Q: The target is THO complex subunit 1-like isoform X1 from Montipora capricornis, and the binder is a nanobody, numbered sequentially along its chain.

Target sequence: MDLAQKTRKNEEQEMDKSSEAEALDQSFSYKSGTPSRDDVLLIAHELGTKWKMLGRVLDVSEPVLEQIEKDNDELSERCYKVLIRWQERFASEATYQRLAQALQHPPVDRAALAVKYCEKKTG

Starting design: QVQLQESGGGLVQAGGSLRLSCAVSGITISKYNMYWYRQAPGKQRELVAIITRSGSTAYADSAKGRFTISRDNTKNTVYLQMDNLKPEDTAVYYCNAQRKSDEYWGQGTQVTVSS

The predicted pose of the binder on its target:
Amino acid sequence: MDLAQKTRKNEEQEMDKSSEAEALDQSFSYKSGTPSRDDVLLIAHELGTKWKMLGRVLDVSEPVLEQIEKDNDELSERCYKVLIRWQERFASEATYQRLAQALQHPPVDRAALAVKYCEKKTG
Amino acid sequence: QVQLQESGGGLVQAGGSLRLSCAVSGITISKYNMYWYRQAPGKQRELVAIITRSGSTAYADSAKGRFTISRDNTKNTVYLQMDNLKPEDTAVYYCNAQRKSDEYWGQGTQVTVSS
């Protein structure tokens, strides 16, 4: 009985509706900690119309999202405020990994931004 | 007619400097967020730097500490000062202006950094 290997294989096979995601995690690394001010601004200026859906995926409450929409005309400012409110609420748990996963969530569909801003680059 | 005209590109050795300019006509840049993008051969276009209407700036990790975006609203011109250039900075650099749904692109200027 090869418990260590079997346990690892079973988890990959049985839990493994997420085995593709697990492989992706192993093949690339996220930046450490919480997104920098520069990265938040860069993302906010490229996120576009998906800011509200991103906020939902990041667990920003609907009343907060509605207020951001009401108070701000510009998409880049709405995007920025969503990210700031997310960081304020979740503090050290508002990580690049969480942001990358949310950007890649199908209704958000901004995987390119996750690669550009959340992936730790070798070289 | 809105025009964004980049200039200042060229060939430079690694470690050198270039200053890109983006002269704008047809709009007043003080009302716009201004951007520099770049695109290397075979790669996707990437955002390099932002200067917002309010004067806030942000830089991609590849540019931080080496590049400086600025604007001169009286000359309706945006600049990118690029110092300590590296071969991986080789790309076509594009100026971009955005306000609400308005977006304008320049034609680009080639920057080539040799080792």

How does this design sit on the target?

A: Every structure and binding change described here comes from computer prediction, with nothing measured at the bench. The nanobody lies along a target helix that includes Arg37, Asp38, Leu41, Leu42, His45 and Glu46. Its CDR1 residues Asn33 and Tyr35 meet His45, while framework Leu47 and CDR2 residues Ile50 and Ala58 cover the leucines. Binder Asp61 and Lys64 form salt bridges with target Lys31 and Asp38, and binder Arg53 and Lys100 reach Glu74 in a target loop.

Q: In the first trial, does p.Tyr59Asn improve the binder's affinity?

A: No, predicted affinity drops. Tyr59, in CDR2, only grazes the target's Asp38 and Leu42. Asparagine gains a backbone hydrogen bond with Asp38, and binder Thr52 settles against target Leu41, but binder Lys64 loses its salt bridge to Asp38. The tyrosine may support this region more than its light contacts suggest.

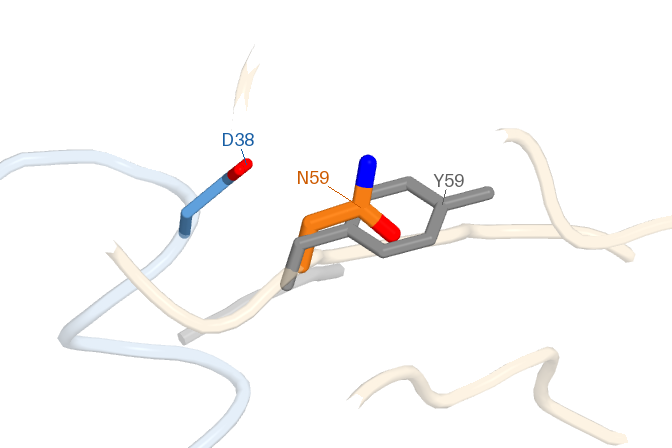
Close-up of p.Tyr59Asn near target Asp38, with the old side chain gray, the new one orange and target residues blue. In every panel, a dashed line is a polar contact in that particular model; the description keeps to bonds found in a majority of the models.

Q: Say whether p.Tyr35Phe raises binding.

A: It doesn't; it lowers predicted binding sharply. Tyr35 packs against the target's His45 and hydrogen-bonds to it. Phenylalanine lacks only the hydroxyl, yet the variant has no reliable placement on the target. A wholly nonpolar side chain may be a poor neighbor for this histidine.

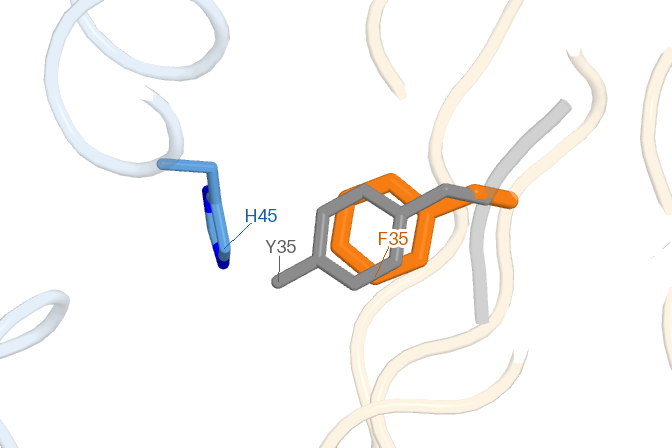
Close-up of p.Tyr35Phe with target His45.

Q: Predict the direction in which p.Thr52Val shifts affinity.

A: Neither direction; affinity is likely unchanged. Thr52, in CDR2, brushes the target's His45, and the similarly shaped valine brushes both His45 and Leu41. The threonine hydroxyl seems dispensable.

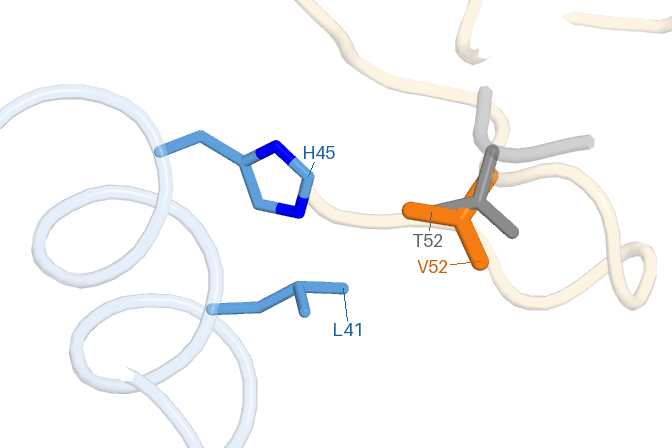
Close-up of p.Thr52Val with target Leu41 and His45.

Q: What is your best estimate for p.Arg53His: does it strengthen, weaken or preserve binding?

A: Preserves it, by this estimate. Arg53, in CDR2, forms a salt bridge with the target's Glu74, whereas the shorter, mostly neutral histidine makes no lasting contact. That charge pair apparently adds little in this design.

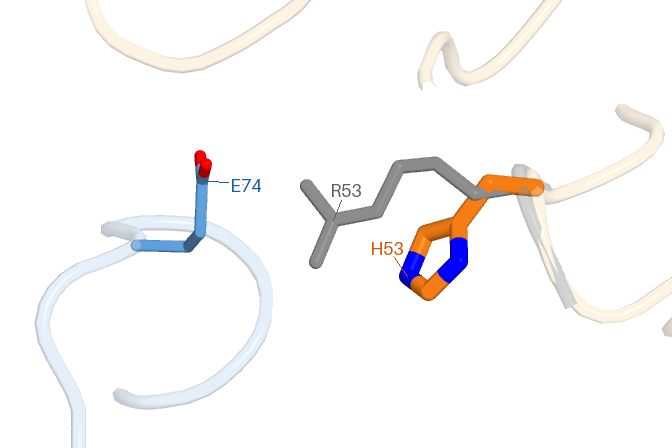
Close-up of p.Arg53His with target Glu74.

Q: Suppose p.Tyr59Gln were introduced. What would happen to binding?

A: It would probably weaken. Like asparagine, glutamine trades the tyrosine's light contacts for a backbone hydrogen bond with target Asp38, and binder Thr52 again packs against target Leu41. The Lys64 salt bridge is not lost this time, so its loss cannot explain both results.

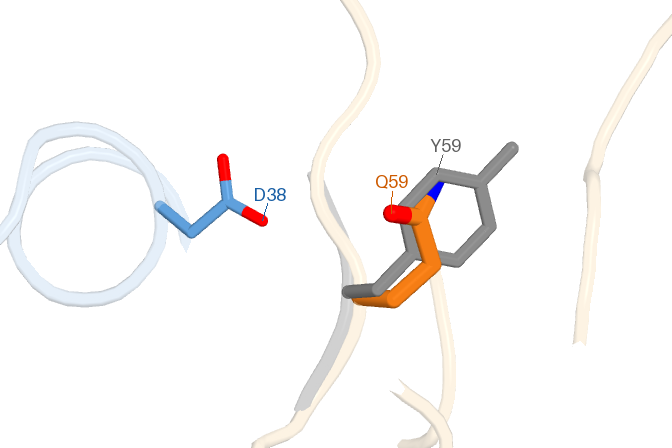
Close-up of p.Tyr59Gln with target Asp38.

Q: Does p.Tyr59Gly improve affinity?

A: No, computed affinity falls. Glycine skims the target's Asp38 and Leu42 much as tyrosine does, and binder Thr52 once more gains contact with target Leu41. The contacts don't explain the drop, but all three replacements remove an aromatic ring that may steady the binder's own structure.

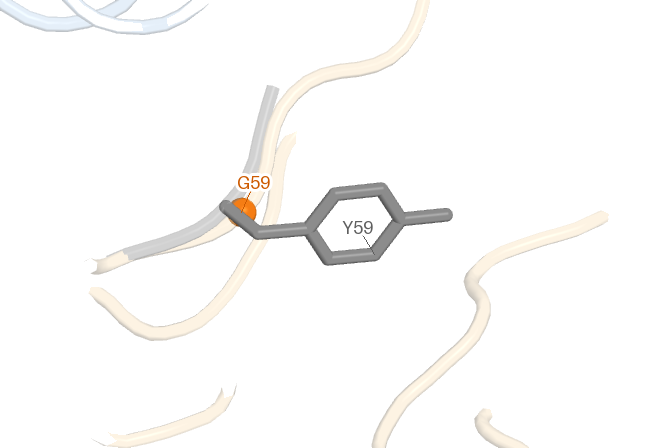
Close-up of p.Tyr59Gly, with the old binder laid onto the new pose.

Q: Say whether p.Ile50Gln together with p.Arg53Tyr raises binding.

A: It doesn't; predicted binding falls steeply. Before the change, Ile50 rests on the target's Leu42 and His45, and Arg53 pairs with its Glu74. Afterward, no dependable pose emerges. Since histidine is tolerated at 53, suspicion falls on putting polar glutamine against a leucine, though this trial cannot separate the mutations.

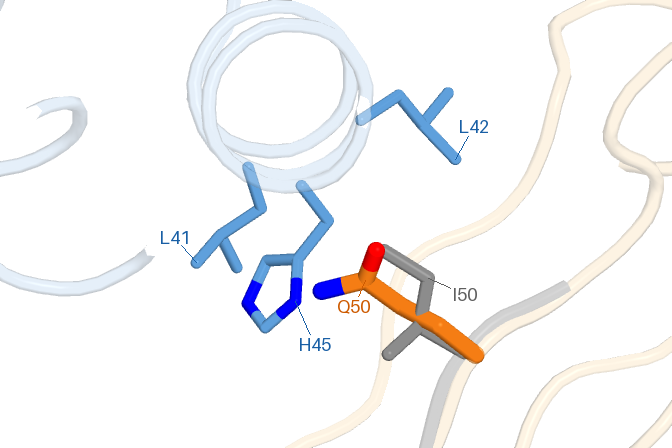
Close-up of p.Ile50Gln near target Leu41, Leu42 and His45, with the variant laid onto the earlier design's pose.

Q: Which way do p.Ala58Met and p.Tyr59Trp together shift affinity?

A: Downward; affinity likely drops a long way. Little Ala58 fits against the target's Asp38, Leu41 and Leu42, with Tyr59 at the edge of that patch. With both enlarged, the binder's position becomes uncertain. Crowding against the helix is plausible, from either mutation or both.

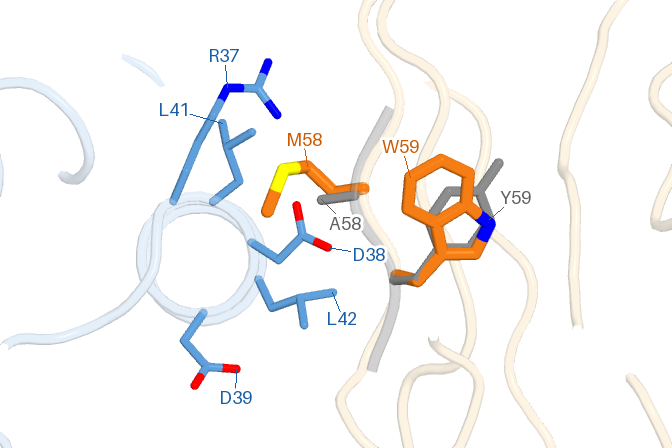
Close-up of p.Ala58Met and p.Tyr59Trp near target Asp38, Leu41 and Leu42, with the variant laid onto the earlier design's pose.

Q: Would you estimate that p.Lys100Val strengthens, weakens or preserves binding?

A: Weakens it greatly, by this estimate. Lys100, in CDR3, lies against the target's Glu74 and shares a backbone hydrogen bond with it. The valine variant finds no convincing pose. A nonpolar side chain that branches near the backbone may suit the loop's shape or its acidic surroundings poorly.

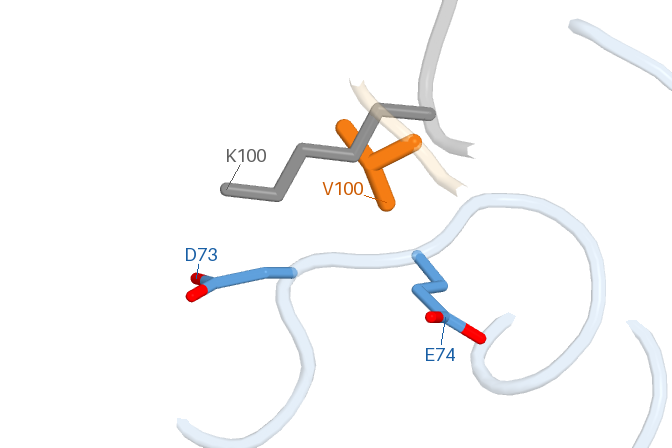
Close-up of p.Lys100Val with target Asp73 and Glu74.

Q: Suppose the binder carried p.Thr52Ser. What then?

A: Binding would probably weaken. Serine gives up the threonine's slight touch on target His45 and makes no steady contact of its own. Given that valine is tolerated, a little bulk may matter more here than a hydroxyl.

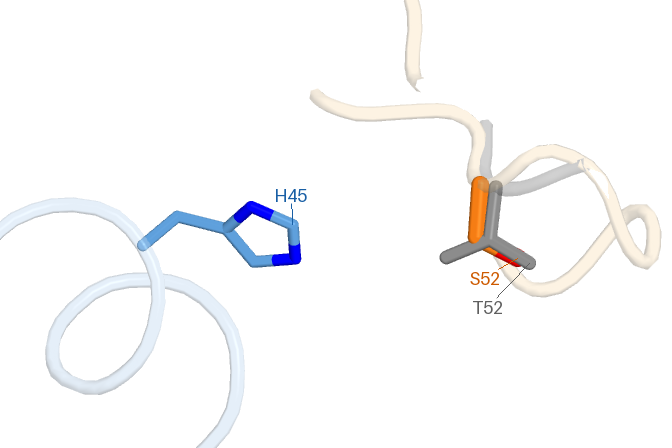
Close-up of p.Thr52Ser with target His45.

Q: Does p.Ser56Lys improve affinity?

A: Yes, predicted affinity improves. Ser56, in CDR2, has no stable contact with the target, while lysine just reaches its Leu41. The long side chain may begin to cover that nonpolar surface, although so light a contact is a thin explanation. This becomes the best design so far, and p.Ser56Lys is carried forward.

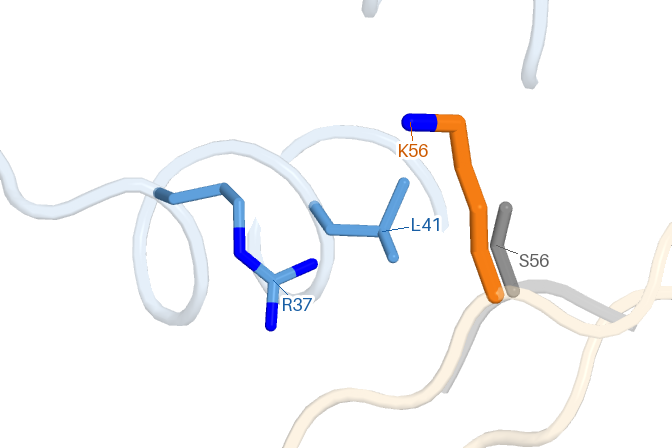
Close-up of p.Ser56Lys with target Arg37 and Leu41.

Q: Say whether adding p.Thr57Ile raises binding.

A: It does, in the prediction. Thr57's backbone hydrogen bond with target Arg37 gives way to light isoleucine contacts with Asp38 and Leu41. Elsewhere, binder Lys56 now packs against target Tyr80, and binder Lys100 gains a salt bridge to target Asp73. The benefit may therefore come from how the whole binder settles. The best design so far now carries both p.Ser56Lys and p.Thr57Ile.

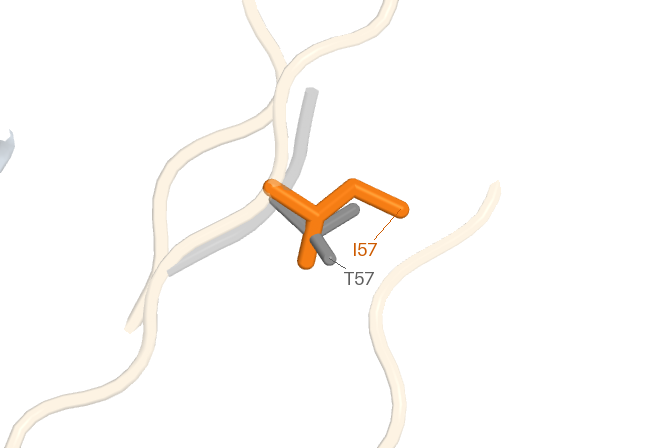
Close-up of p.Thr57Ile, with the old binder laid onto the new pose.

Q: Predict the direction in which p.Tyr35Arg moves affinity.

A: Neither; it likely stays about level with the best design so far, so the mutation is not kept. Arginine loses the tyrosine's hydrogen bond and packing with target His45, retaining only a faint touch, while binder Asn33 gains a hydrogen bond to target Glu74. The bond to His45 thus seems replaceable, at least in this design. Polarity may be what tyrosine and arginine offer and phenylalanine lacks.

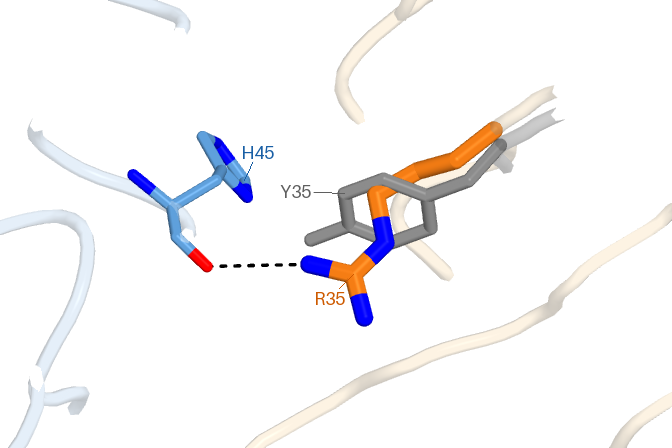
Close-up of p.Tyr35Arg with target His45.

Q: What is your estimate for p.Ala58Pro: stronger, weaker or preserved binding?

A: Weaker, by this estimate. Proline packs against the same target residues as alanine, Asp38, Leu41 and Leu42, but binder Lys56 loses contact with target Tyr80. Proline constrains the backbone, which may pull that nearby lysine out of place.

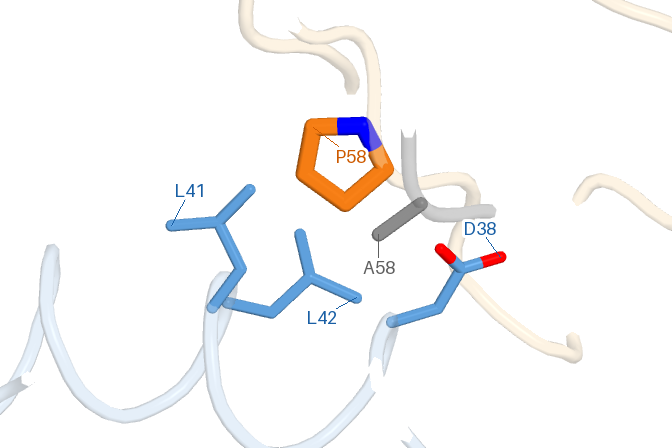
Close-up of p.Ala58Pro with target Asp38, Leu41 and Leu42.

Q: Suppose p.Ile50Pro and p.Tyr59Phe were introduced together. What would happen?

A: Binding would probably weaken a great deal. In the best design so far, Ile50 covers the target's Leu41, Leu42 and His45, and Tyr59 has a backbone hydrogen bond with its Asp38. Proline keeps the leucines but loses His45, and phenylalanine only grazes Asp38 and Leu42. Proline could also distort its strand, but the two mutations' shares are unresolved.

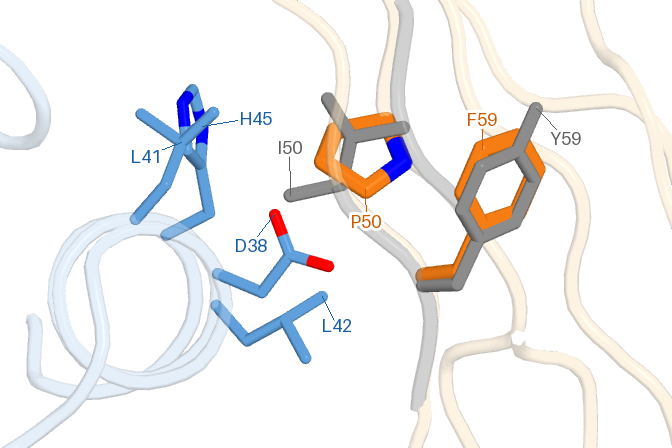
Close-up of p.Ile50Pro and p.Tyr59Phe with target Asp38, Leu41, Leu42 and His45.

Q: Does combining p.Lys56Arg with p.Lys100Gly improve affinity?

A: No, modelled affinity is steady, and neither is kept. Arg56 preserves the lysine's packing on target Leu41 and Tyr80 and adds a salt bridge to Glu77. Gly100 gives up the lysine's contacts with target Asp73 and Glu74, while binder Asn33 picks up a hydrogen bond to Glu74. Gains may offset losses. Lysine is evidently not indispensable at 100, so the earlier drop may reflect something particular to valine.

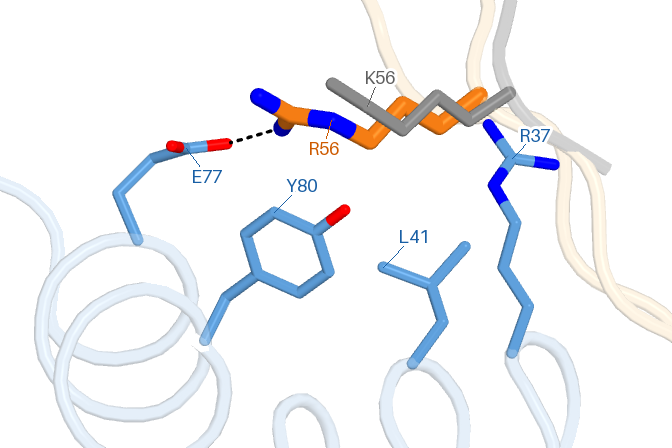
Close-up of p.Lys56Arg with target Arg37, Leu41, Glu77 and Tyr80.

Q: Say whether p.Thr52Asp with p.Ser54Leu raises binding.

A: Together they do, as predicted. Thr52 packs against target Leu41 at this stage, whereas aspartate only brushes Leu41 and His45. Ser54, also in CDR2, has no steady contact, but leucine lies against target Glu77, perhaps along its nonpolar stem. Binder Arg53 gains salt bridges to target Asp73 and Glu77, and binder Asn33 hydrogen-bonds to target Glu74. Fuller engagement of this acidic patch may explain the gain, though neither mutation can be credited alone. Both join the best design so far.

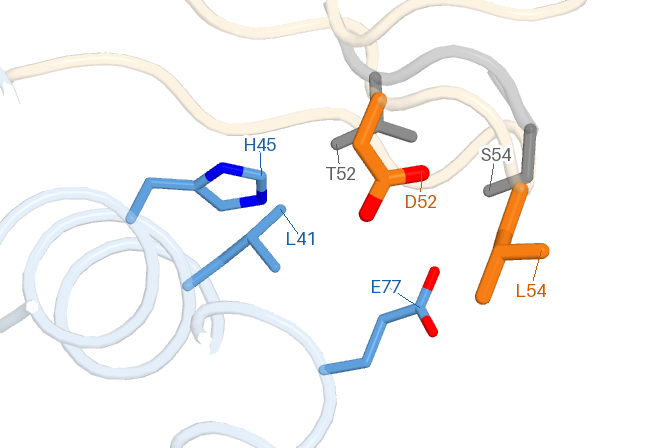
Close-up of p.Thr52Asp and p.Ser54Leu with target Leu41, His45 and Glu77.

Q: In which direction does p.Ala58Lys shift affinity?

A: Downward; it likely drops sharply. Alanine's snug contact with target Asp38, Leu41 and Leu42 is replaced by no trustworthy pose at all. Although Asp38 offers an opposite charge, there is probably too little room for lysine, in keeping with the proline and methionine variants.

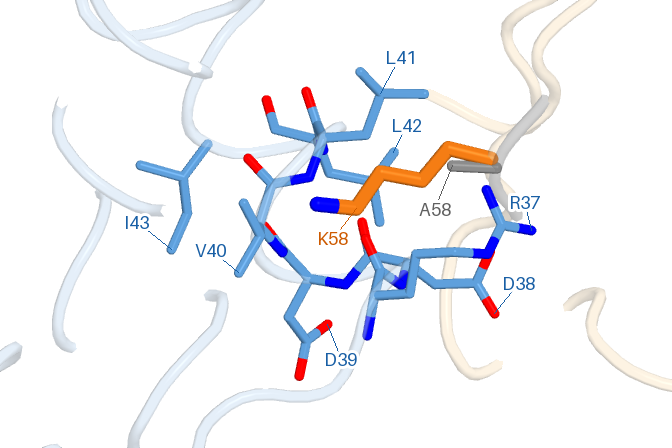
Close-up of p.Ala58Lys near target Asp38, Leu41 and Leu42, with the variant laid onto the earlier design's pose.

Q: By your estimate, does p.Arg99Leu strengthen, weaken or preserve binding?

A: It is expected to preserve it, and is not kept. Arg99, in CDR3, forms salt bridges with the target's Asp73 and Glu74, while leucine simply packs against Glu74. Binder Asn33 also loses its hydrogen bond to Glu74, and binder Lys100 its packing on Asp73. The contacts don't explain why this costs so little, though exposed salt bridges often contribute modestly.

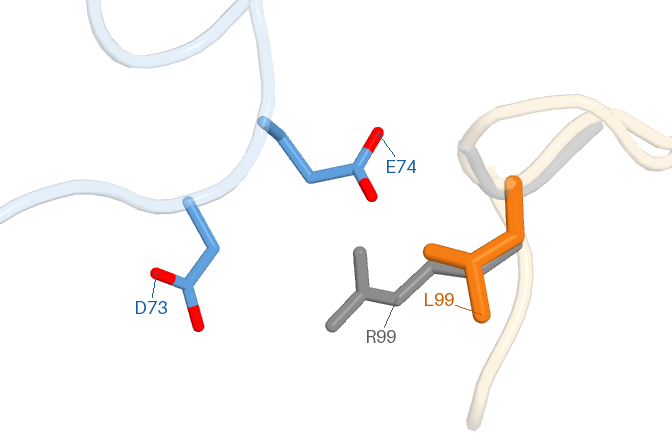
Close-up of p.Arg99Leu with target Asp73 and Glu74.

Q: Which design is best overall?

A: The one carrying p.Thr52Asp, p.Ser54Leu, p.Ser56Lys and p.Thr57Ile, all in CDR2. It is predicted to bind far better than the start, with a confidently modelled interface.

Final design: QVQLQESGGGLVQAGGSLRLSCAVSGITISKYNMYWYRQAPGKQRELVAIIDRLGKIAYADSAKGRFTISRDNTKNTVYLQMDNLKPEDTAVYYCNAQRKSDEYWGQGTQVTVSS

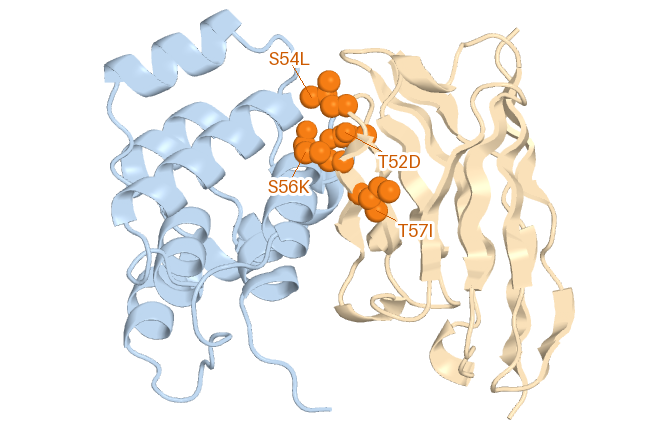
The whole final complex, with the target pale blue, the binder pale orange and side chains that differ from the start as orange spheres.

Q: What does this target want from a binder?

A: The predictions favor a close fit over the target helix bearing Asp38, Leu41, Leu42 and His45. On the binder, that means small alanine at 58, tyrosine at 59, a polar-tipped side chain such as tyrosine at 35, and probably nonpolar isoleucine at 50, which is only ever changed alongside another residue. Framework Leu47, Asp61 and Lys64 add contacts but are untested.

Around that core, they favor a long basic side chain at 56 reaching target Leu41 and Tyr80, isoleucine at 57, and the pairing of Asp52 with Leu54. Binder Arg53, Arg99 and Lys100 complement the target's acidic Asp73, Glu74 and Glu77, though each can be replaced in some setting with little predicted change.

They disfavor long side chains or proline at 58, small or amide residues at 59, phenylalanine at 35, serine at 52 and valine at 100, and they suggest caution with glutamine or proline at 50.